# A nanobody against cytochrome c oxidase assembly factor 5

A glutamine sits at the heart of this helical site on cytochrome c oxidase assembly factor 5 from Apocrita, hydrogen bonding to two backbone positions of the starting nanobody. Structures and binding outcomes alike are predictions from modeled complexes, not measurements.

Target sequence: MEYSEENERLKDYTKCADVRAQLKMCLLNTDCCKIHKMTPRECLLSHHPSVPDECHVLRYTFFECKRSLMDARRRFRGPKT

Starting nanobody: QVQLVESGGGLVQAGDSLTLSCAASGRTDSTLAMGWFRQHPGKEREFVASIHLIIGLTYYADSVKGRFTISRDDVKNMVYLQMNSLKPEDTAVYYCAASLLLTGVKRPETYNYWGQGTQVTVSS

Predicted complex (target, then binder):
């Protein structure tokens, strides 16, 4: 195990990736994606009626998760991946 | 894993206030929501309140809105349920729960970790 600072960054990326995966699953289960064959992005951005509020909460959560990573960037030393 | 320990339950009179506490240990980076559920005698667990651990949004059952408040202390890894204007129908075992999901936060089946429960009894 390398230095703990790098482990903290990996945990932060994993948390944001988990939120993103939940957002994708939320959208894929909607009639917008399943019946109307729109992409998850299209369903979200168009505010399609079949997209429940919790998917929009997940999008906002993902945005805030990413913003939190950007706010901590001055301590981040690893390459972008 | 996450361990949850509730405290603060007891016997009170109608109109009283009570604060429940939930201590989380084992510290999970993956825990995204925490909530309180309650179980009346002979009934299934019902949703009381939940809190979104990233953005701080709160949700309440209609029966407790305006009387109960969920809050958190990230430094102490605590979640609280402030219960005001208690009624005899609030009598139940109260459970703290934690979820890896931000969807279905009002449903008990989406919660991965549960405390043992604490009894709240409200006499008339």

Numbering is sequential along each chain, with no antibody scheme applied. The glutamine is target Q22, engaged by the binder's CDR3, which also meets E54, L58 and T61. CDR1 rests against target K11, K15 and V19, while CDR2 covers K15, V57, Y60, T61 and E64. All mutations are in the binder, and each variant is compared with the parent sequence, the best design so far.

## I55P, L101S, G104E

Together, I55P, L101S and G104E are predicted to diminish binding sharply. In the parent, CDR2's I55 lies against target Y60 and E64, while in CDR3, L101 touches Q22 and the G104 backbone hydrogen bonds to E54. The variant has no reliable pose. Proline may distort CDR2, serine offers less nonpolar surface, and glutamate could repel E54, but these effects cannot be separated.

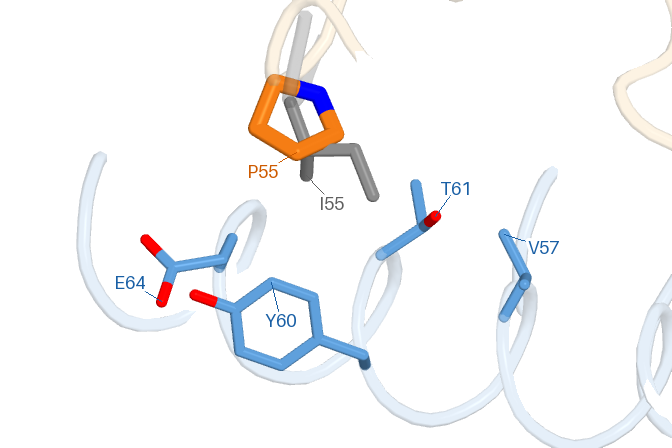
I55P laid onto the parent's pose near target Y60 and E64, with the old side chain gray, the new one orange and target residues blue. These views use one predicted model apiece and draw its polar contacts as dashes; the description keeps to bonds found in a majority of the models.

## I55F, G104L

With I55F and G104L, predicted affinity decreases steeply. The model cannot place this binder with confidence, leaving nothing to compare with the old contacts to target Y60, E64 and E54. Both replacements are hydrophobic, so adding nonpolar bulk is evidently not enough.

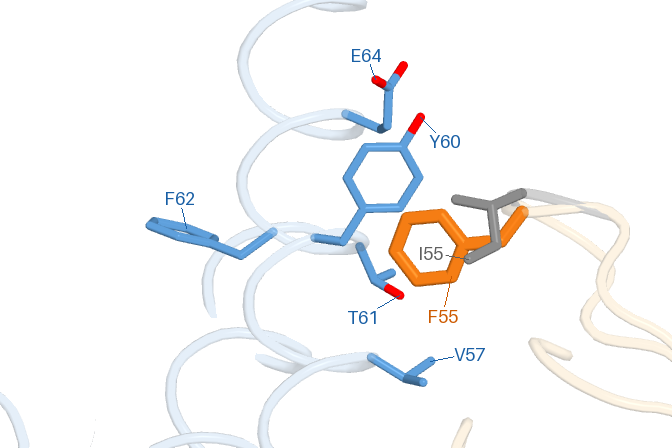
I55F overlaid on the parent's pose, beside target Y60, T61 and E64.

## S30R, L102V

The variant carrying S30R and L102V is superior by the score. CDR1's S30 has no lasting contact, whereas arginine reaches target T14 and forms a salt bridge with D18. V102 preserves leucine's backbone hydrogen bond to Q22 and its contacts with L58 and T61, and binder I54 gains target C65. The new charge pair is a plausible cause, though it is not tested alone. This variant becomes the parent sequence.

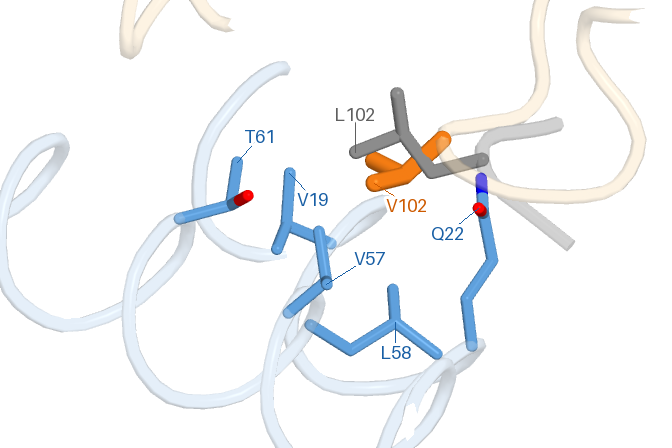
L102V among target Q22, L58 and T61.

## L32Y, I55V

L32Y with I55V leaves predicted affinity essentially unchanged. Like leucine, Y32 in CDR1 contacts target K15 and V19, and it adds a hydrogen bond to D18. V55 retains isoleucine's contacts with Y60, T61 and E64, while binder L57 picks up Y60. The extra contacts bring no net benefit, and the parent stays.

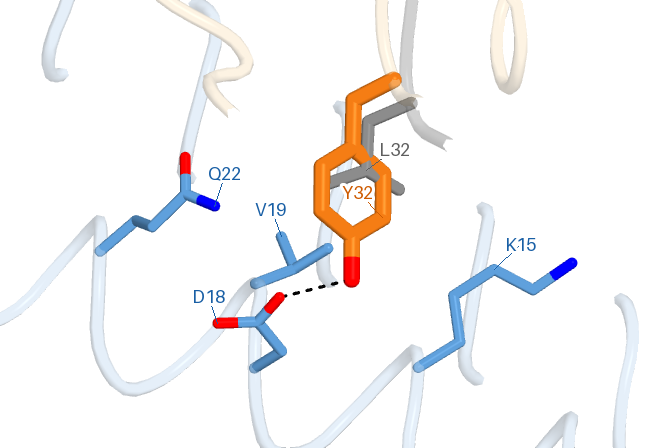
L32Y beside target K15, D18 and V19.

## L32P, I55V

Pairing L32P with I55V is predicted to diminish binding. V55 again holds target Y60, T61 and E64, but P32 loses K15 and V19. Only position 32 differs from the preceding variant, so proline does worse than tyrosine here, probably because its compact ring cannot reach that surface.

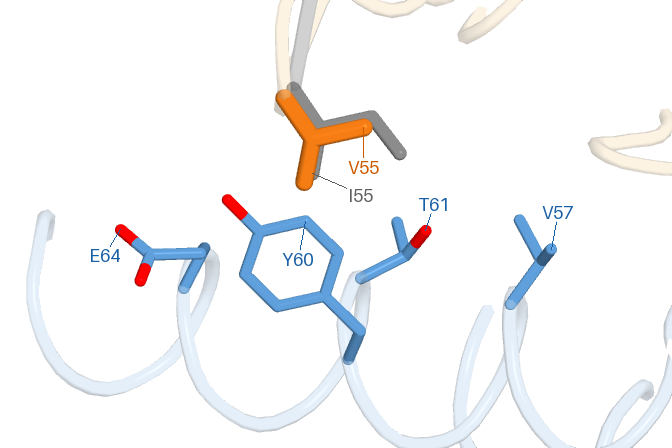
I55V facing target Y60, T61 and E64.

## I54S, V102L

Predicted affinity falls greatly with I54S and V102L. The parent's I54, in CDR2, spans target K15, T61, E64 and C65, whereas the variant has no dependable placement. L102 merely restores the starting residue, which already fits against Q22, L58 and T61. Suspicion therefore falls on serine, which seems too small and polar to bridge those four residues.

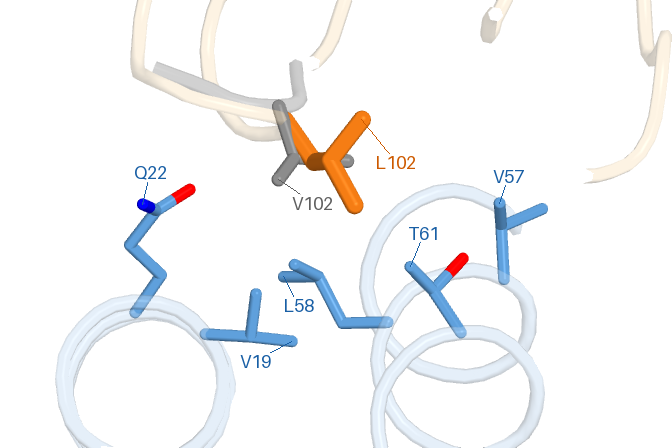
V102L with target Q22, L58 and T61.

## H52N, V102L, T103I

Combining H52N, V102L and T103I is predicted to boost binding. In CDR2, H52 only grazes target V57 in the parent, while N52 hydrogen bonds to T61. L102 makes the same contacts as valine. In CDR3, I103 keeps threonine's contact with L58 and trades E54 for C26, a sensible neighbor for a nonpolar side chain. The credit cannot be divided, and all three mutations pass into the new parent sequence.

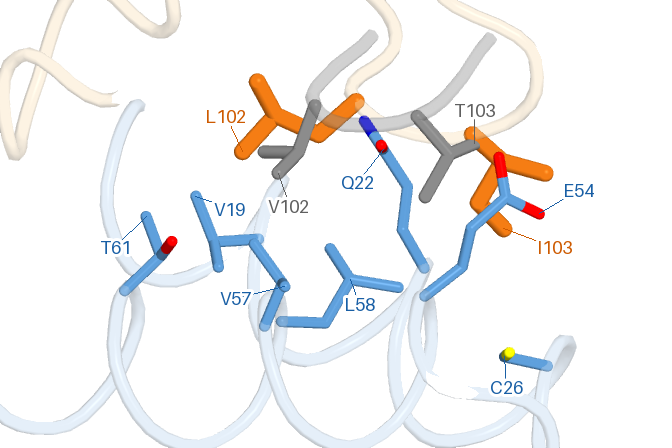
V102L and T103I near target Q22, C26, L58 and T61.

## L32R, Y59L

The L32R, Y59L variant is inferior by the score. R32 keeps target K15, gives up V19 and forms a salt bridge with D18. Meanwhile binder R30 loses both D18 and T14, and D29 loses K11, suggesting that the two arginines compete for one carboxylate. In CDR2, L59 lacks even tyrosine's faint contact with V57.

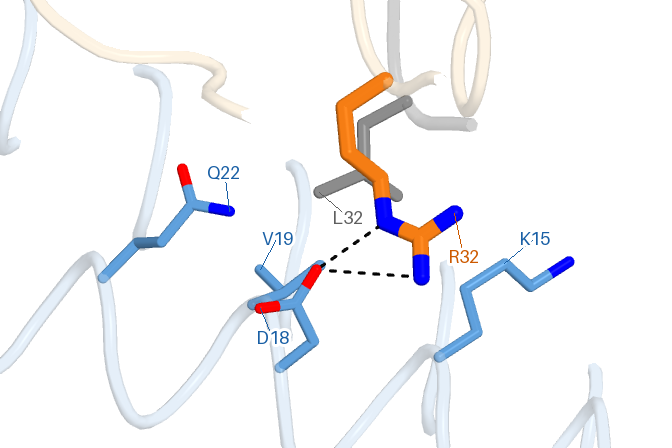
L32R near target K15, D18 and V19.

## L100R, G104R

L100R plus G104R scores about level with the parent, which is retained. R100 in CDR3 keeps the hydrogen bond to target Q22, presumably because the backbone makes it. R104 only brushes E54, where glycine forms a hydrogen bond, and binder I103 loses C26. Neither arginine finds a salt bridge.

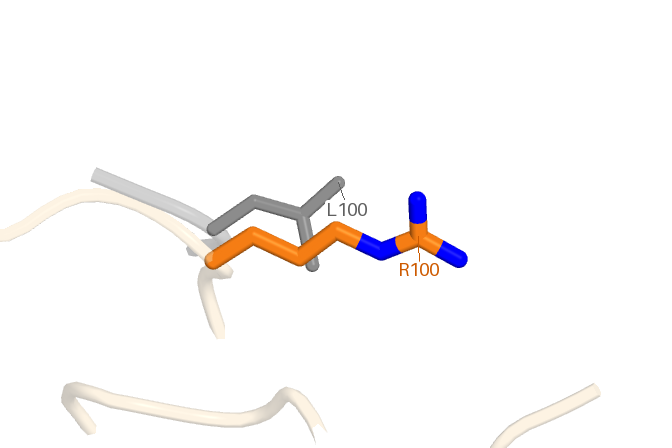
L100R, with no target residue close enough to be drawn.

## D29S, T31I, G104R

Predicted binding holds steady with D29S, T31I and G104R, and none is adopted. In CDR1, S29 touches target K11 as aspartate does, and position 31 stays off the target with either residue. This time R104 keeps the backbone bond to E54, though binder I103 again loses C26. Position 104 thus appears able to accept a long, flexible side chain.

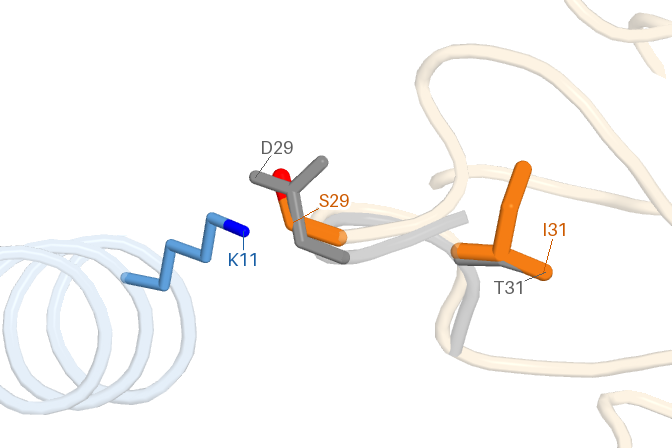
D29S and T31I, with target K11.

## L32I, I55A, L100T

Predicted affinity decreases when L32I, I55A and L100T are combined. I32 retains target K15 but loses V19, and A55 retains Y60 and T61 but loses E64. T100 preserves the backbone bond to Q22. Binder I54 and L57 gain E64 and Y60 respectively, which apparently does not make up for the poorer coverage at 32 and 55.

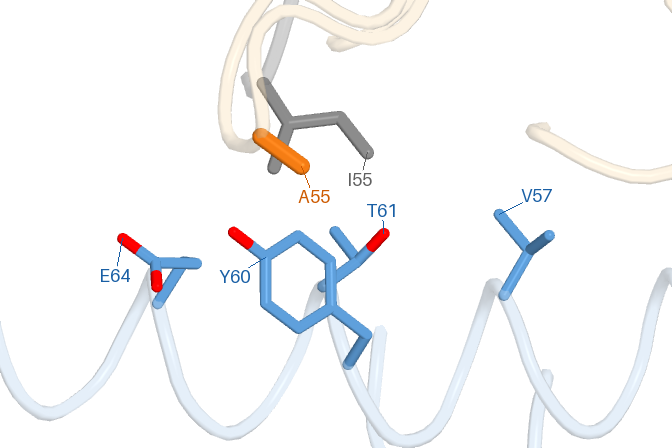
I55A opposite target Y60, T61 and E64.

## L32I, L101V, G104V

L32I, L101V and G104V yield a far inferior variant by the score. Here I32 keeps target V19 and drops K15. V101 still meets Q22, but V104 no longer hydrogen bonds to E54. Elsewhere, binder I54 loses K15, I55 loses T61 and I103 loses C26. All three new side chains branch next to the backbone, which may unsettle the loops.

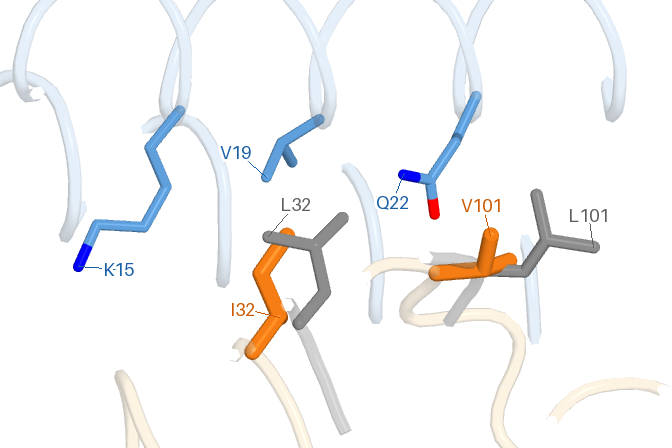
L32I and L101V alongside target K15, V19 and Q22.

## Y59F, L102T

Y59F with L102T is predicted to diminish binding substantially. F59 gives up only a marginal touch on target V57. T102 keeps the backbone bond to Q22 but loses L58 and T61; binder I103 also loses C26, while I54 gains E64. Similarly sized valine can cover L58 and T61, so threonine's polarity is the likelier problem.

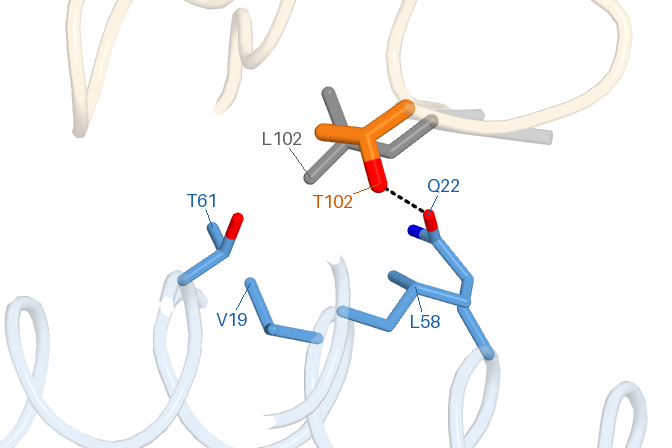
L102T near target Q22, L58 and T61.

## L101F, L102V, I103N

The score hardly moves with L101F, L102V and I103N, so the parent remains. F101 and V102 reproduce the leucines' contacts with target Q22, L58 and T61. N103 keeps L58, leaves C26 and hydrogen bonds to the E54 backbone, while binder G104 loses its own bond to E54 and I54 gains E64. One polar link may be substituting for another.

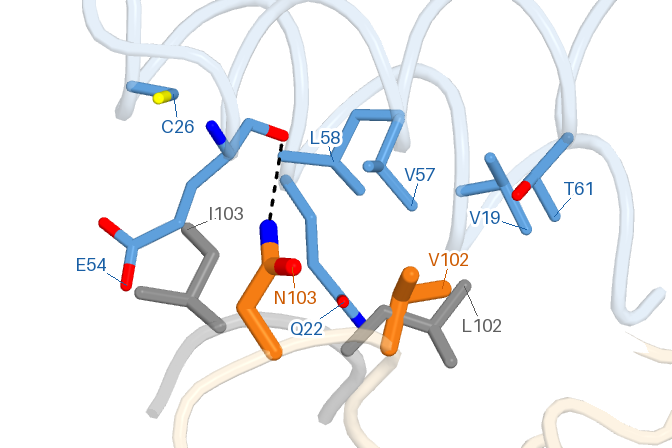
L102V and I103N among target Q22, C26, E54, L58 and T61.

## R30S, I55P, L102V

For R30S, I55P and L102V, predicted affinity decreases drastically. No trustworthy pose emerges. Serine cannot supply R30's salt bridge with target D18, and proline again replaces the isoleucine covering Y60, T61 and E64. V102 is tolerated in earlier variants, making the other two mutations the stronger suspects.

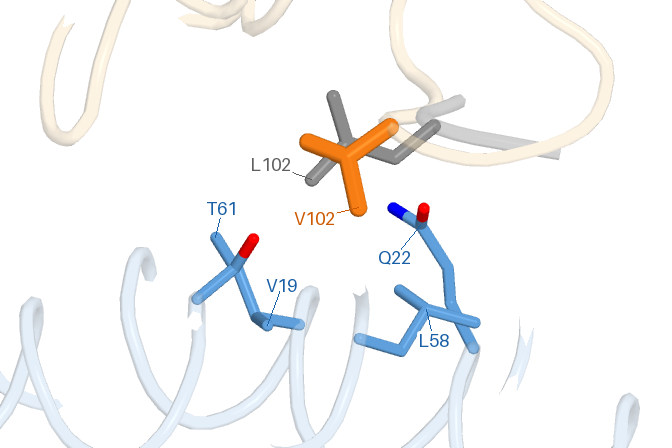
L102V shown with target V19, Q22, L58 and T61.

## N52S, L101N, V105E

N52S, L101N and V105E together are markedly inferior by the score. In the parent, N52 bonds to target T61, L101 lies against Q22, and CDR3's V105 makes no lasting contact. The variant's pose is too uncertain to read. This is another large drop involving a polar residue at 101, although neither case isolates it.

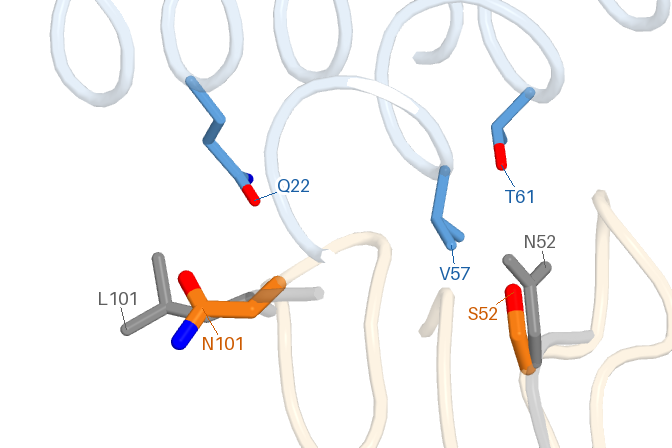
L101N and N52S superimposed on the parent's pose, near target Q22, V57 and T61.

## L32W, L101I

A large decrease in predicted affinity follows L32W and L101I. I101 still contacts target Q22, but W32 leaves K15 and V19 for D18. Binder D29, R30 and I54 lose K11, T14 and K15 respectively. Tryptophan may be too large here, displacing its neighbors, though branching at 101 could also contribute.

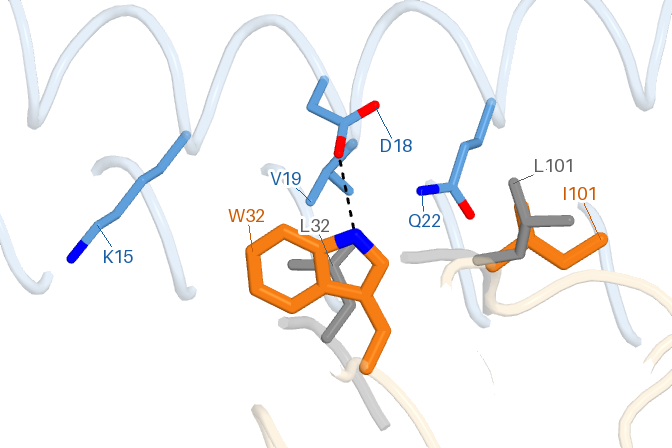
L32W and L101I next to target K15, D18, V19 and Q22.

## D29S, T110S

D29S and T110S make no appreciable difference to predicted binding and are not carried forward. S29 exchanges the contact with target K11 for a glancing one with K15, and CDR3 position 110 remains off the interface. The K11 contact looks dispensable.

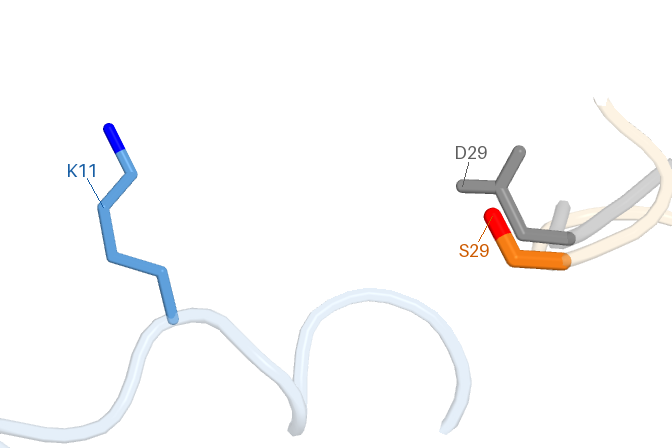
D29S with target K11.

## D29Q, L102V

With D29Q and L102V, the variant is inferior by the score. Q29 only skims target K11 and K15. V102 holds Q22 and L58 but loses T61, while binder I103 loses C26 and I54 gains E64. Earlier variants tolerate both valine at 102 and loss of K11, so the contacts do not fully explain this result.

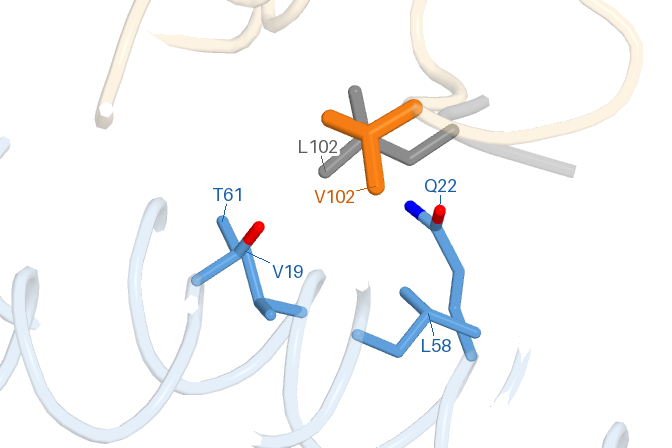
L102V beside target Q22, L58 and T61.

## What the target wants from a binder

The best design comes from the H52N, V102L, T103I variant and differs from the start by S30R, H52N and T103I. It is far superior to the start by the score, with a moderately confident predicted interface.

Final nanobody: QVQLVESGGGLVQAGDSLTLSCAASGRTDRTLAMGWFRQHPGKEREFVASINLIIGLTYYADSVKGRFTISRDDVKNMVYLQMNSLKPEDTAVYYCAASLLLIGVKRPETYNYWGQGTQVTVSS

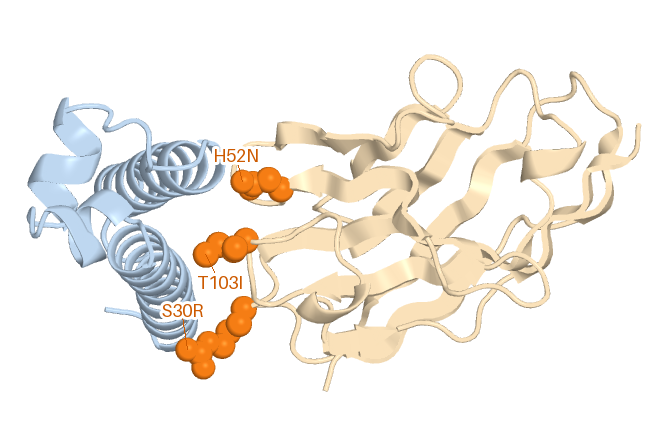
The final complex, with the target pale blue, the binder pale orange and side chains that differ from the start as orange spheres.

The predictions favor a largely nonpolar binder surface held by a few polar links. In CDR3, the backbone at 100 and 102 bonds to target Q22, and the side chain at 100 can vary. Position 101 suits leucine or phenylalanine, and 102 suits leucine, or sometimes valine, against L58 and T61. I103 reaches C26 and L58, though asparagine is tolerated. Near E54, position 104 accepts glycine or arginine.

In CDR2, the favored residues are N52 bonding to target T61, I54 spanning K15, T61 and C65, and isoleucine or valine at 55 covering Y60, T61 and E64. In CDR1, they are R30 pairing with D18 and leucine or tyrosine at 32 covering both K15 and V19.

The predictions disfavor proline at 32 or 55, a second arginine competing for target D18, and small polar residues at 54, 101 or 102. Isoleucine or tryptophan at 32, alanine or phenylalanine at 55, and glutamate, leucine or valine at 104 also appear only in inferior variants. Because every variant combines mutations, these preferences are inferences.